Binder contacts on the phage portal protein

The binder covers a mixed patch of the phage portal protein, where helices, strands and loops meet. Oily side chains sit close to acidic and basic ones, and stretches of backbone are open to hydrogen bonding. The binder is an 89-residue helical minibinder. Its second and third helices face the target, while its first helix lies away from it. All structures and binding outcomes here come from a structure prediction model; nothing has been measured in the laboratory.

Target sequence, phage portal protein (possibly one domain of it): MSFDIFFKQNAIKKENKKIVVSERFKDENGNSAKFEIKAISAAEDQILRDACTELKELPKKKGQFAPTLNTTKYLSMLCAACIVYPELGNAELQDSYGVKTKPELLTAMLLPAEYQDLAAEIQNINGFKTQEDLTEEAKN

Starting binder, the first parent sequence: SSDEYEELFEQAIEEIEKLIKEIKRAIRDLEDDEMYEQAQEIKEFLERLERAYSFVANDGMLDDDDIDVLEQIIDTLEEVIEDLEEEVQ

Co-folded model of the target and the binder:
């Protein structure tokens, strides 16, 4: 029985995408610089979710806890993991913004709307549907 | 730089193992006080984090992002320990 099509080397890879996130960064030709983004596996995504799932004490119920995904931390970790270019791990780049991690650098570099637009593109390349996507589908 | 990454990686693993031991002690203390429901909740939380930790520590599938994931796990464990210390206090 052949199932060779499911082997890793035979799977069609999701292509990286180059996008303009911010007009505040210009390349040598004066064009807005592009970020390069990639998809990650479901296994990698689960690791990020688990790392960002906290155990929070319930309000006014001392001693009772509930697992809660810290969505803000998770989103920043997901975005950082999916960015191929620029190199967010570059120490000089991180120093120029006064931060020490890739997620911190990303949120320091971008205006709020730029960050939200980047996050939407990263969710899209990973096959997630945003609330905007779901709203548009409901209208049809 | 490869040697520096490996040292930071090993330091993060050592810190995670230390924090896990502290949470396991807190679980035993809760069980000794017959607080089994609370102890079970923390056990399930720890199991989730231990799976993520084991995946990163053994496989290293996220490349140079692995250290950021380990450091986030440390932060998460430290927050839980702080909450548990407030509960015991």
């Amino acid at each position: 029985m052949s199932f060779d099509i499911f082997f890793k080397q035979n799977a069609i890879k999701k292509e990286n995408k180059k996008i303009v996130v911010s007009e505040r960064f210009k390349d040598e030709n004066g064009n807005s610089a592009k970020f390069e983004i990639k998809a990650i596996s479901a296994a990698e995504d689960q690791i990020l979710r688990d790392a960002c799932t906290e155990l929070k004490e319930l309000p006014k119920k001392k001693g009772q806890f509930a697992p809660t995904l810290n969505t803000t931390k998770y989103l920043s970790m997901l975005c950082a993991a999916c960015i191929v270019y620029p190199e967010l791990g570059n120490a000089e780049l991180q120093d120029s913004y006064g931060v020490k991690t890739k997620p911190e650098l990303l949120t320091a570099m971008l205006l709020p709307a730029e960050y939200q637009d980047l996050a939407a593109e990263i969710q899209n390349i990973n096959g997630f549907k945003t609330q905007e996507d779901l709203t548009e589908e409901a209208k049809n | 730089s490869s040697d520096e990454y490996e040292e930071l990686f090993e330091q993060a693993i050592e810190e995670i193992e230390k924090l896990i031991k502290e949470i396991k002690r807190a679980i035993r203390d809760l069980e000794d006080d017959e607080m089994y429901e609370q102890a079970q909740e923390i056990k399930e939380f720890l199991e989730r984090l231990e799976r993520a930790y084991s995946f990163v520590a053994n496989d290293g599938m996220l490349d140079d992002d692995d250290i950021d994931v380990l450091e986030q796990i440390i932060d998460t464990l430290e927050e839980v320990i702080e909450d548990l210390e407030e509960e015991v206090q």

On the target, the patch includes Ile47, Asp50, Ala51 and Cys52 on helices, Thr53, Glu54, Leu55 and Phe65 on strands, and Lys73 and Lys102 on helices at the side. In the starting model, binder Phe45 and Ile42 pack on target Leu55, binder Phe55 packs on target Ile47, and binder Asp64 and Asp65 form salt bridges with target Lys102. Each trial below is compared with the parent sequence of the moment, which changes only when a trial is predicted to be better.

Trial 1 is L49Q, on helix 2. Introduced into the binder, L49Q gives a predicted affinity that is greatly improved, and it joins the parent sequence. Leu49 makes only marginal contact with target Asp50 and Ala51. Gln49 hydrogen-bonds to the backbone of target Asp50 and Thr53. A likely reason is that a polar side chain can use exposed backbone that leucine cannot.

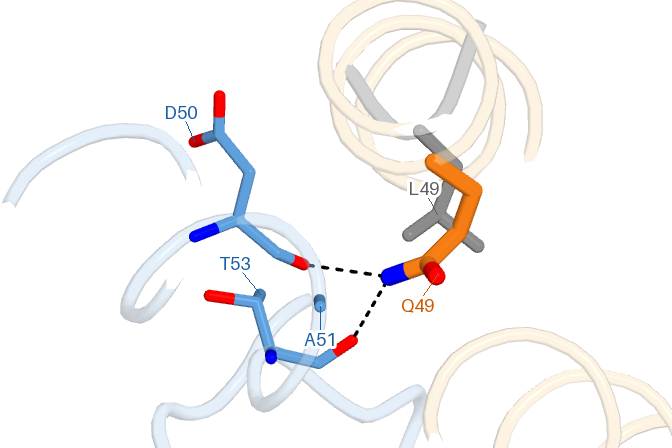
L49Q, with the old side chain in gray, the new one in orange and target Asp50, Ala51 and Thr53 in blue. Dashes in these pictures mark polar contacts in a single prediction; only those that persist from model to model count as bonds in the text.

Trial 2 combines Q38M and R51H on helix 2 with Q72Y on helix 3. Mutant Q38M/R51H/Q72Y; target binding is predicted to be strongly diminished, and the parent sequence stands. Met38 loses a hydrogen bond to the backbone of target Phe65, His51 replaces a salt bridge to target Asp50 with a hydrogen bond, and Tyr72 leaves target Ala51 for Lys73 and Met77. The weaker charge pairing at 51 may contribute, but the three changes cannot be separated.

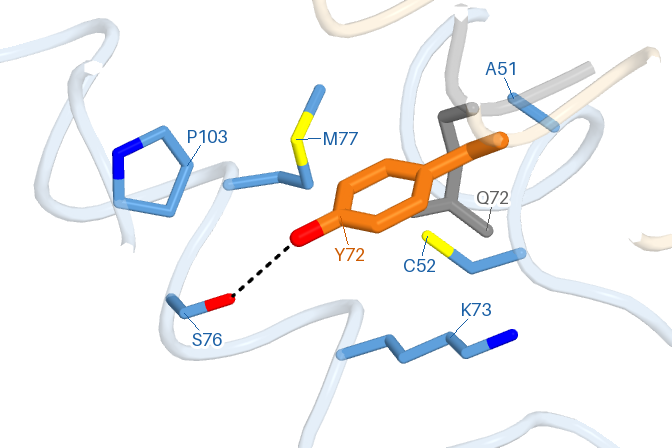
Q72Y beside target Ala51, Cys52, Lys73, Ser76, Met77 and Pro103.

Trial 3 is R48L, on helix 2. R48L makes predicted binding much weaker, so it is not kept. Arg48 packs on target Asp50 and Thr53 and forms a salt bridge with Asp50; Leu48 keeps the packing but has no charge to offer. Binder Gln38 also loses its contacts with target Gln64 and Phe65. The lost charge pair may matter, though the contacts do not account for so large a drop.

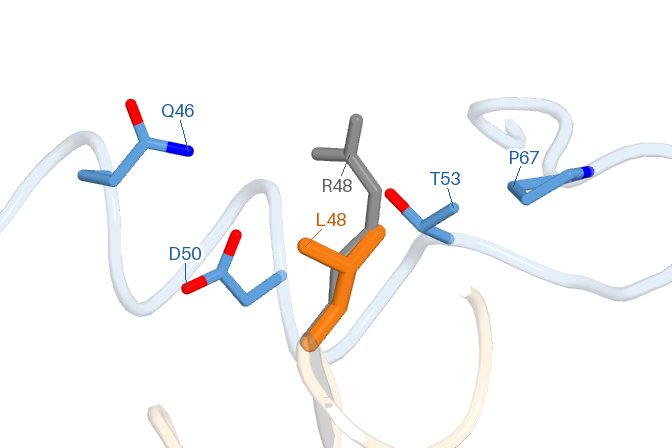
R48L beside target Gln46, Asp50, Thr53 and Pro67.

Trial 4 combines E41K on helix 2 with V80L and E87F on helix 3. When introduced into this binder, the set is predicted to have no clear effect on binding, and the parent sequence stays. Lys41 gives up packing on target Pro67, Leu80 still packs on target Leu55, and Phe87 moves from target Phe65 to Gly63, no longer placing a negative charge near target Glu57. Gains and losses may cancel.

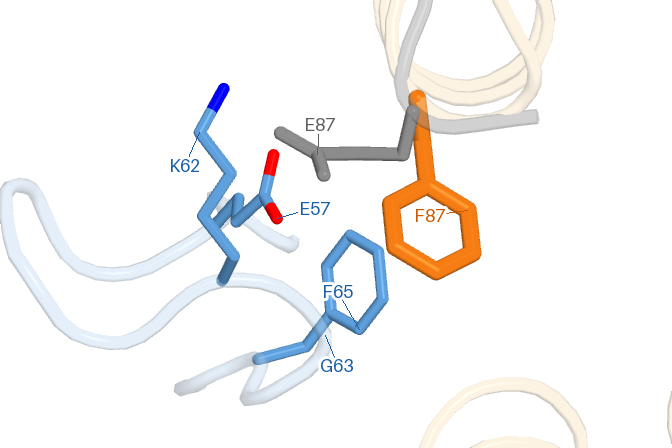
E87F beside target Glu57, Lys62, Gly63 and Phe65.

Trial 5 combines E41A and I42V on helix 2 with D64S at the start of helix 3. Introduced into the binder together, they give a predicted affinity that is improved, and all three join the parent sequence. Ala41 touches the target only lightly, and Val42 keeps the packing on target Leu55. Ser64 exchanges a salt bridge with target Lys102 for a hydrogen bond and removes a negative charge from near target Glu87. Easing that repulsion may help, but no single substitution can take the credit.

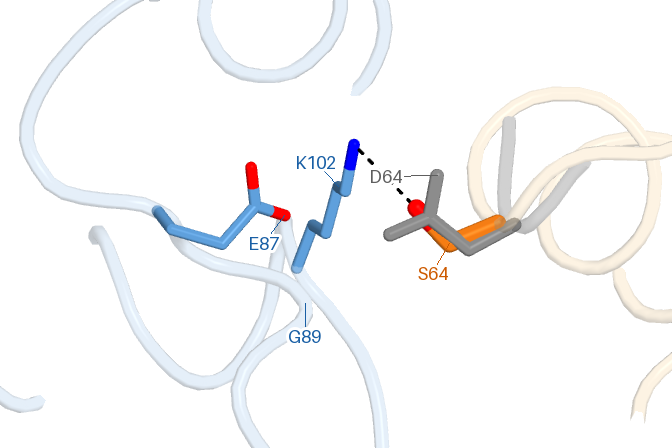
D64S beside target Glu87, Gly89 and Lys102.

Trial 6 combines E44K and F45R on helix 2 with D68T on helix 3. Mutant E44K/F45R/D68T; target binding is predicted to be strongly diminished, and the set is dropped. In the parent sequence, Phe45 packs on target Thr53, Glu54 and Leu55, Asp68 packs on target Lys102, and Glu44 is only near Pro67. The mutant complex is not placed reliably, so its new contacts cannot be read. Putting a charged arginine where phenylalanine meets leucine is a plausible cost.

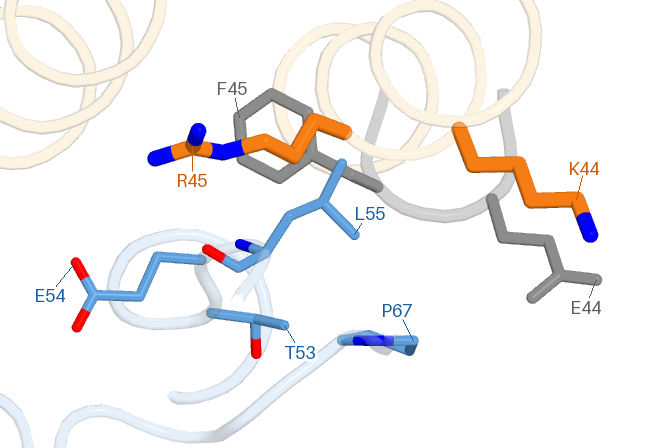
F45R and E44K beside target Thr53, Glu54, Leu55 and Pro67.

Trial 7 combines Q38L and R48M on helix 2 with L84M on helix 3. Together they make predicted binding no different, and the parent sequence stays. Leu38 packs on target Phe65, where Gln38 only grazed Gly63. Met48 loses the salt bridge with target Asp50 but packs on Asp50, Thr53 and Pro67. Met84 has no lasting contact. The added oily packing may offset the lost charge pair.

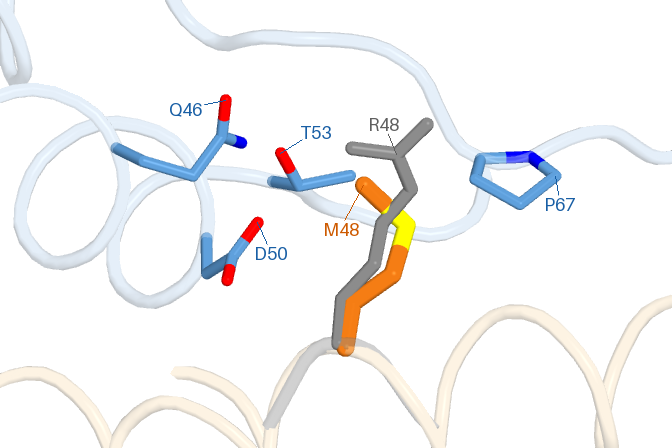
R48M beside target Gln46, Asp50, Thr53 and Pro67.

Trial 8 is F55Y, near the end of helix 2. When introduced into this binder, F55Y is predicted to have no clear effect on binding, so it is not carried forward. Both Phe55 and Tyr55 pack on target Ile47. The aromatic ring is retained, which probably explains why the extra hydroxyl changes little.

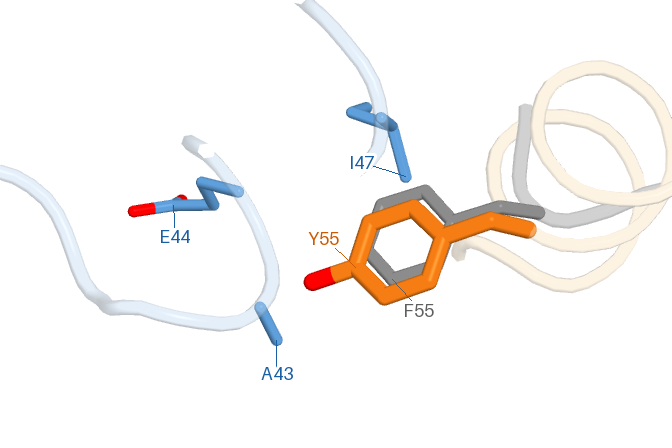
F55Y beside target Ala43, Glu44 and Ile47.

Trial 9 combines R48L and A52S on helix 2 with T76I on helix 3. Introduced into the binder, the set gives a predicted affinity that is badly compromised, and the parent sequence stands. Leu48 again lacks the salt bridge with target Asp50. Ser52 swaps packing on target Ala51 for a hydrogen bond to the backbone of Ile47, and Ile76 cannot make threonine's hydrogen bond to the backbone of Ala51. Lost polar contacts may contribute, but their shares are unknown.

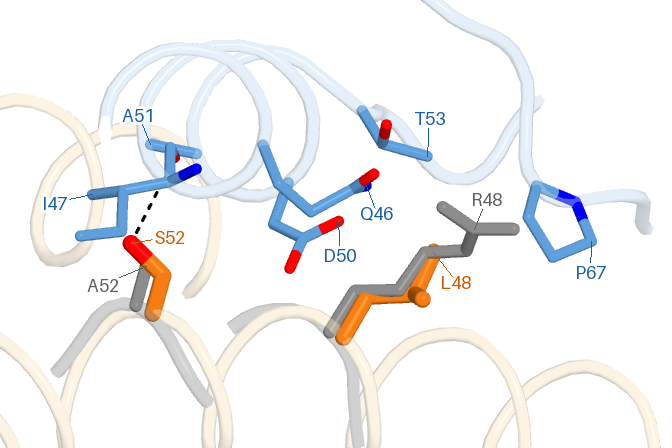
R48L and A52S beside target Gln46, Ile47, Asp50, Ala51, Thr53 and Pro67.

Trial 10 is A52V, on helix 2. Mutant A52V; target binding is predicted to be strongly diminished, and alanine stays. Ala52 packs on target Ala51, while Val52 reaches Ile47, Asp50 and Ala51. More contact does not help here. Perhaps the larger side chain crowds a close approach; binder Phe45 and Ile73 each lose a contact elsewhere.

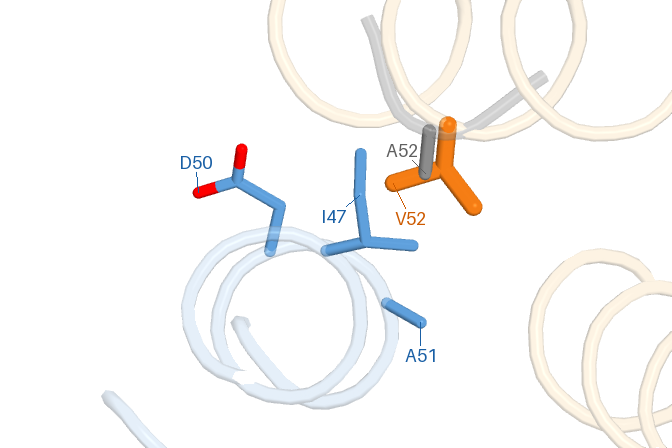
A52V beside target Ile47, Asp50 and Ala51.

Trial 11 is E15L, on helix 1. E15L makes predicted binding no different, and the parent sequence is unchanged. Neither Glu15 nor Leu15 has a steady contact with the target, which fits the flat result. The model does lose the salt bridge between binder Arg48 and target Asp50, without a clear penalty.

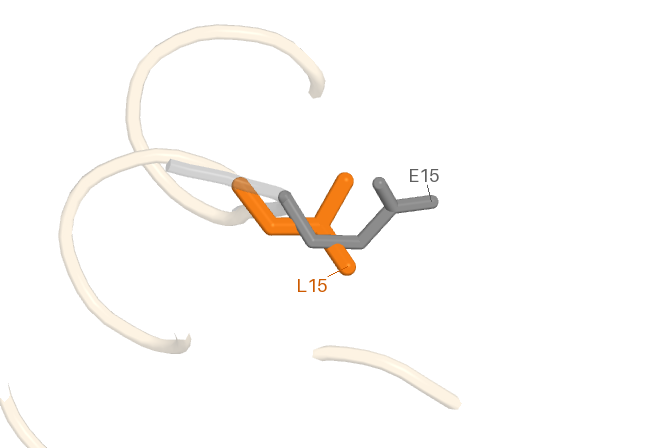
E15L, with no target residue close enough to be drawn.

Trial 12 combines A41M, R51K and A52F, all on helix 2. When introduced into this binder, the set is predicted to impair binding to the target severely, and it is discarded. In the parent sequence, Ala41 touches the target lightly, Arg51 pairs with target Asp50, and Ala52 packs on target Ala51. The mutant pose is too uncertain to give new contacts. The bulk of Phe52 is a reasonable suspect, though not an isolated one.

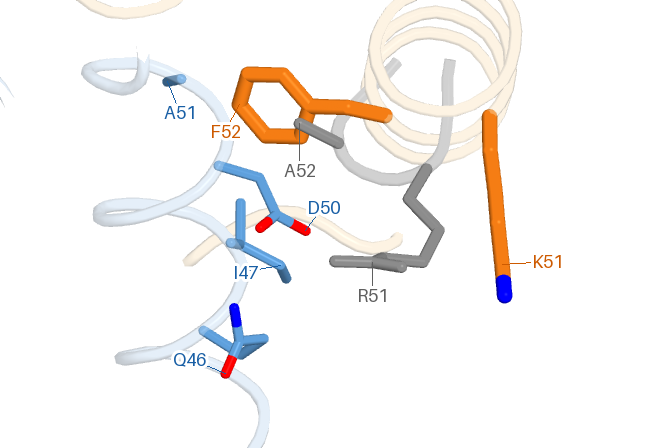
A52F and R51K beside target Gln46, Ile47, Asp50 and Ala51.

Trial 13 is E79K, on helix 3. Introduced into the binder, E79K gives a predicted affinity that is conserved, with no gain to carry forward. Glu79 forms a salt bridge with target Lys73 but sits near the like charge of target Glu54. Lys79 loses the first and packs on Glu54 instead. The two charge effects may balance.

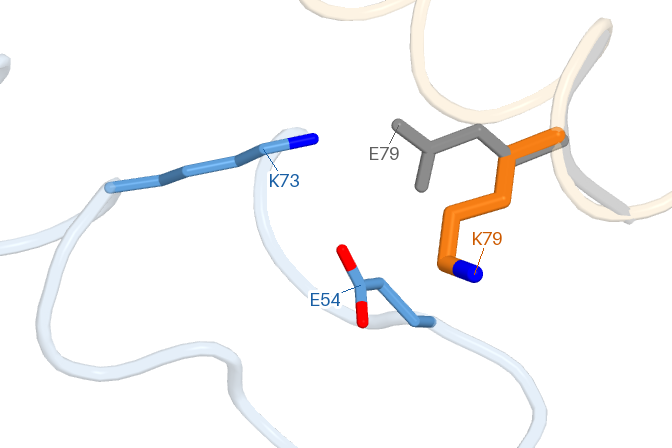
E79K beside target Glu54 and Lys73.

Trial 14 is R51Y, on helix 2. Mutant R51Y; target binding is predicted to be diminished, and arginine stays. Arg51 forms a salt bridge with target Asp50, whereas Tyr51 packs on target Ile47. The new aromatic contact apparently does not repay the lost charge pair.

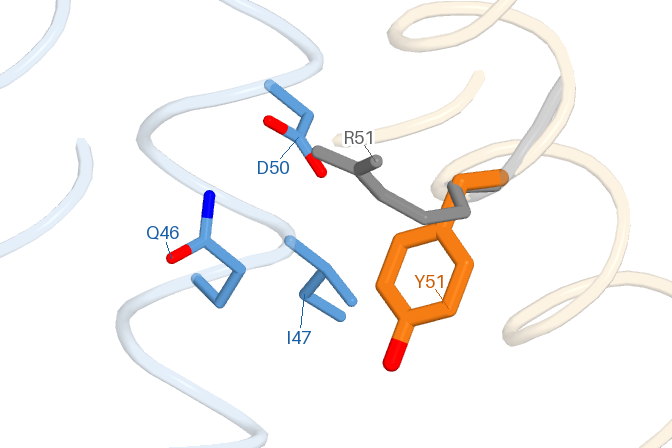
R51Y beside target Gln46, Ile47 and Asp50.

Trial 15 is A52M, on helix 2. A52M makes predicted binding much weaker, and the parent sequence stands. Like valine, Met52 packs on target Ile47, Asp50 and Ala51, where Ala52 packs on Ala51 alone. Binder Gln49 also loses its hydrogen bond to the backbone of target Thr53. Crowding by the longer side chain is again the likely reason.

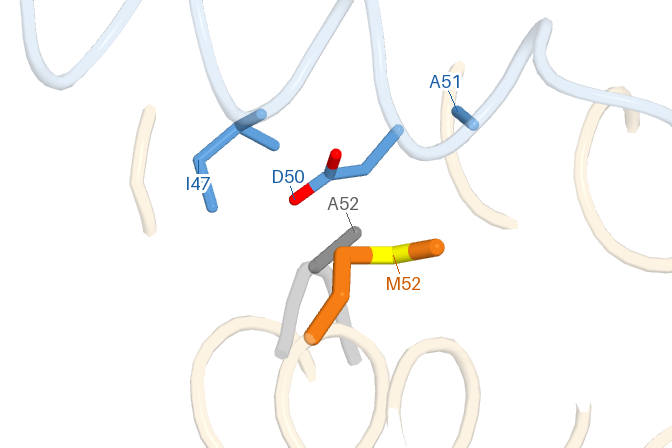
A52M beside target Ile47, Asp50 and Ala51.

Trial 16 combines Q38H and Q49L on helix 2 with Q72W on helix 3. When introduced into this binder, the set is predicted to have no clear effect on binding, and the parent sequence stays. His38 packs on target Phe65. Leu49 loses the backbone hydrogen bonds to target Asp50 and Thr53 and packs on Ala51. Trp72 packs on Cys52, Lys73 and Met77 and hydrogen-bonds to the backbone of Ala51. New aromatic contacts may compensate for the loss at 49.

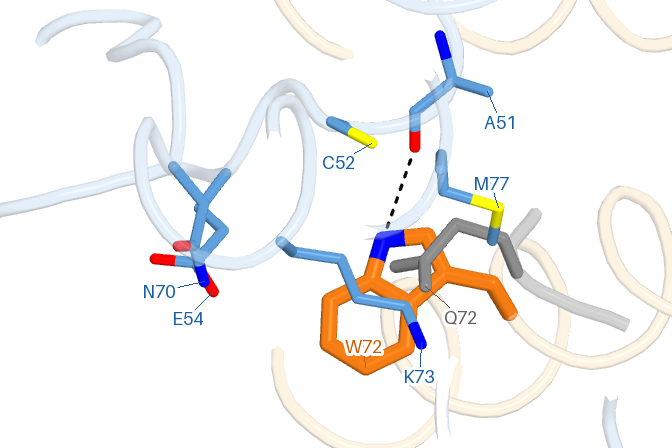
Q72W beside target Ala51, Cys52, Glu54, Asn70, Lys73 and Met77.

Trial 17 combines V42I, E44K and V56D, all on helix 2. Introduced into the binder, the set gives a predicted affinity that is badly compromised, so none is kept. Ile42 still packs on target Leu55, and Lys44 has no steady contact. Val56 lies at the edge of target Ile47, and Asp56 loses even that. A charge beside an oily residue may be unfavorable, but the contacts do not explain the size of the drop.

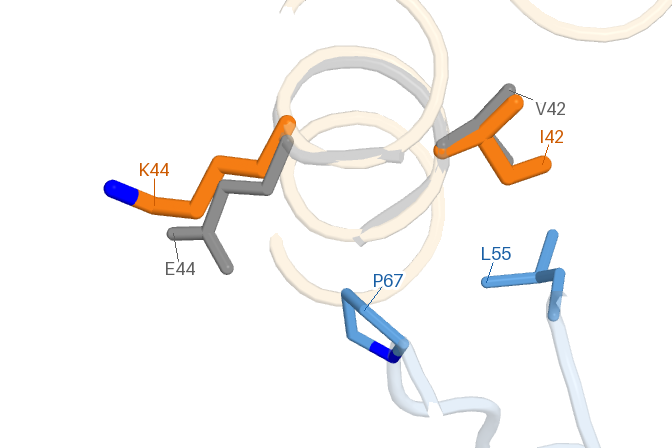
V42I and E44K beside target Leu55 and Pro67.

Trial 18 combines R48F and A52F on helix 2 with V80A on helix 3. Mutant R48F/A52F/V80A; target binding is predicted to be strongly diminished, and the parent sequence remains. The set removes the Arg48 charge that pairs with target Asp50, enlarges the residue on target Ala51, and trims Val80, which packs on target Leu55. No reliable pose shows what replaces these contacts. Bulk at 52 may again contribute.

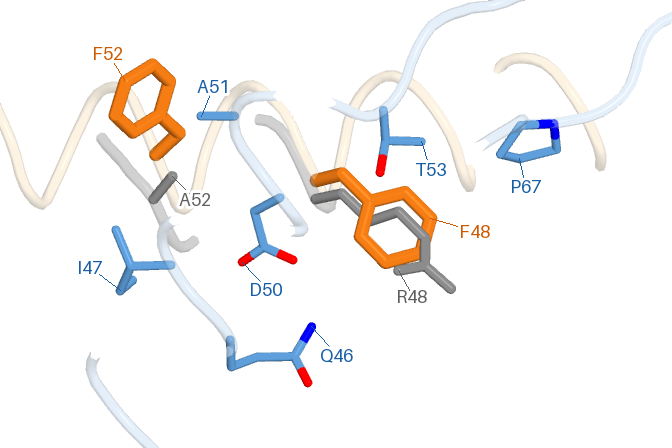
R48F and A52F beside target Gln46, Ile47, Asp50, Ala51, Thr53 and Pro67.

Trial 19 is A52E, on helix 2. A52E makes predicted binding much weaker, and alanine is retained. Ala52 packs on target Ala51; with Glu52, the model settles on no dependable arrangement. Glutamate is both larger and negatively charged, and target Asp50 is nearby, so size and repulsion may both count.

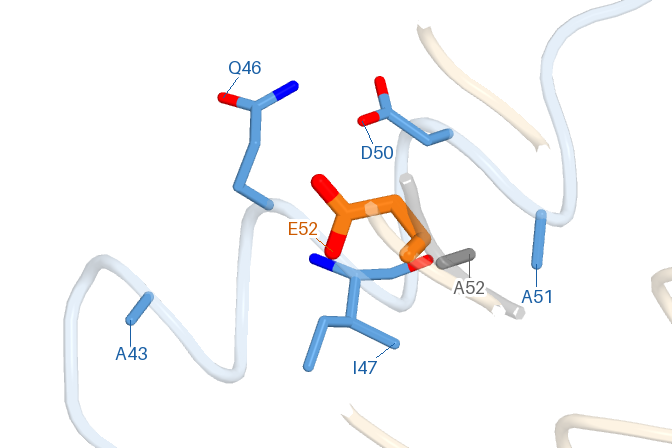
A52E beside target Ala43, Gln46, Ile47, Asp50 and Ala51.

The best design overall is the one from trial 5, which carries L49Q, E41A, I42V and D64S. It is predicted to bind far better than the starting binder, and its modelled interface is confident.

Final binder sequence: SSDEYEELFEQAIEEIEKLIKEIKRAIRDLEDDEMYEQAQAVKEFLERQERAYSFVANDGMLDSDDIDVLEQIIDTLEEVIEDLEEEVQ

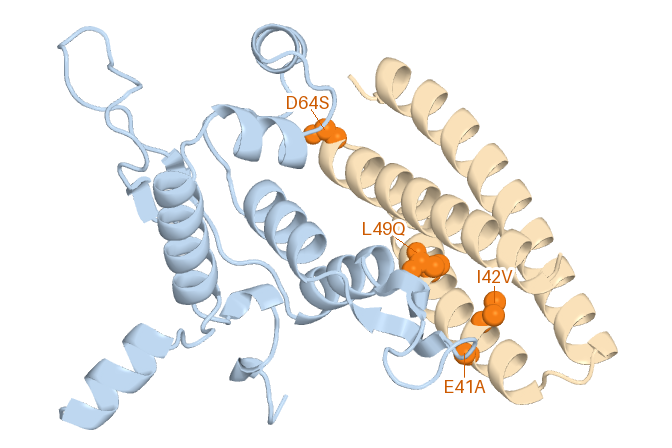
The whole final complex, with the target in pale blue, the binder in pale orange and the side chains that differ from the start as orange spheres.

For this target, the predictions favor a compact, partly polar helix 2. Position 52 gives the firmest lesson: keep alanine against target Ala51, since valine, methionine and glutamate each fail alone, and serine and phenylalanine appear only in failing sets. At 51, arginine suits target Asp50; tyrosine alone is worse, and histidine and lysine occur only in losing combinations. At 48, arginine is the safer choice over leucine, although methionine is tolerated in one set. At 49, glutamine beats leucine when tested alone, yet leucine costs nothing clear alongside Q38H and Q72W.

Around these, the predictions favor an oily residue at 42 and 80 for target Leu55, and an aromatic at 55 for target Ile47. Phenylalanine at 45 is best left in place, though arginine there was tried only in company. On helix 3, serine at 64 can serve target Lys102 without a negative charge near Glu87, but its own benefit is unproven. Position 79 accepts either charge. What to avoid above all is bulk at 52, even when it adds contacts.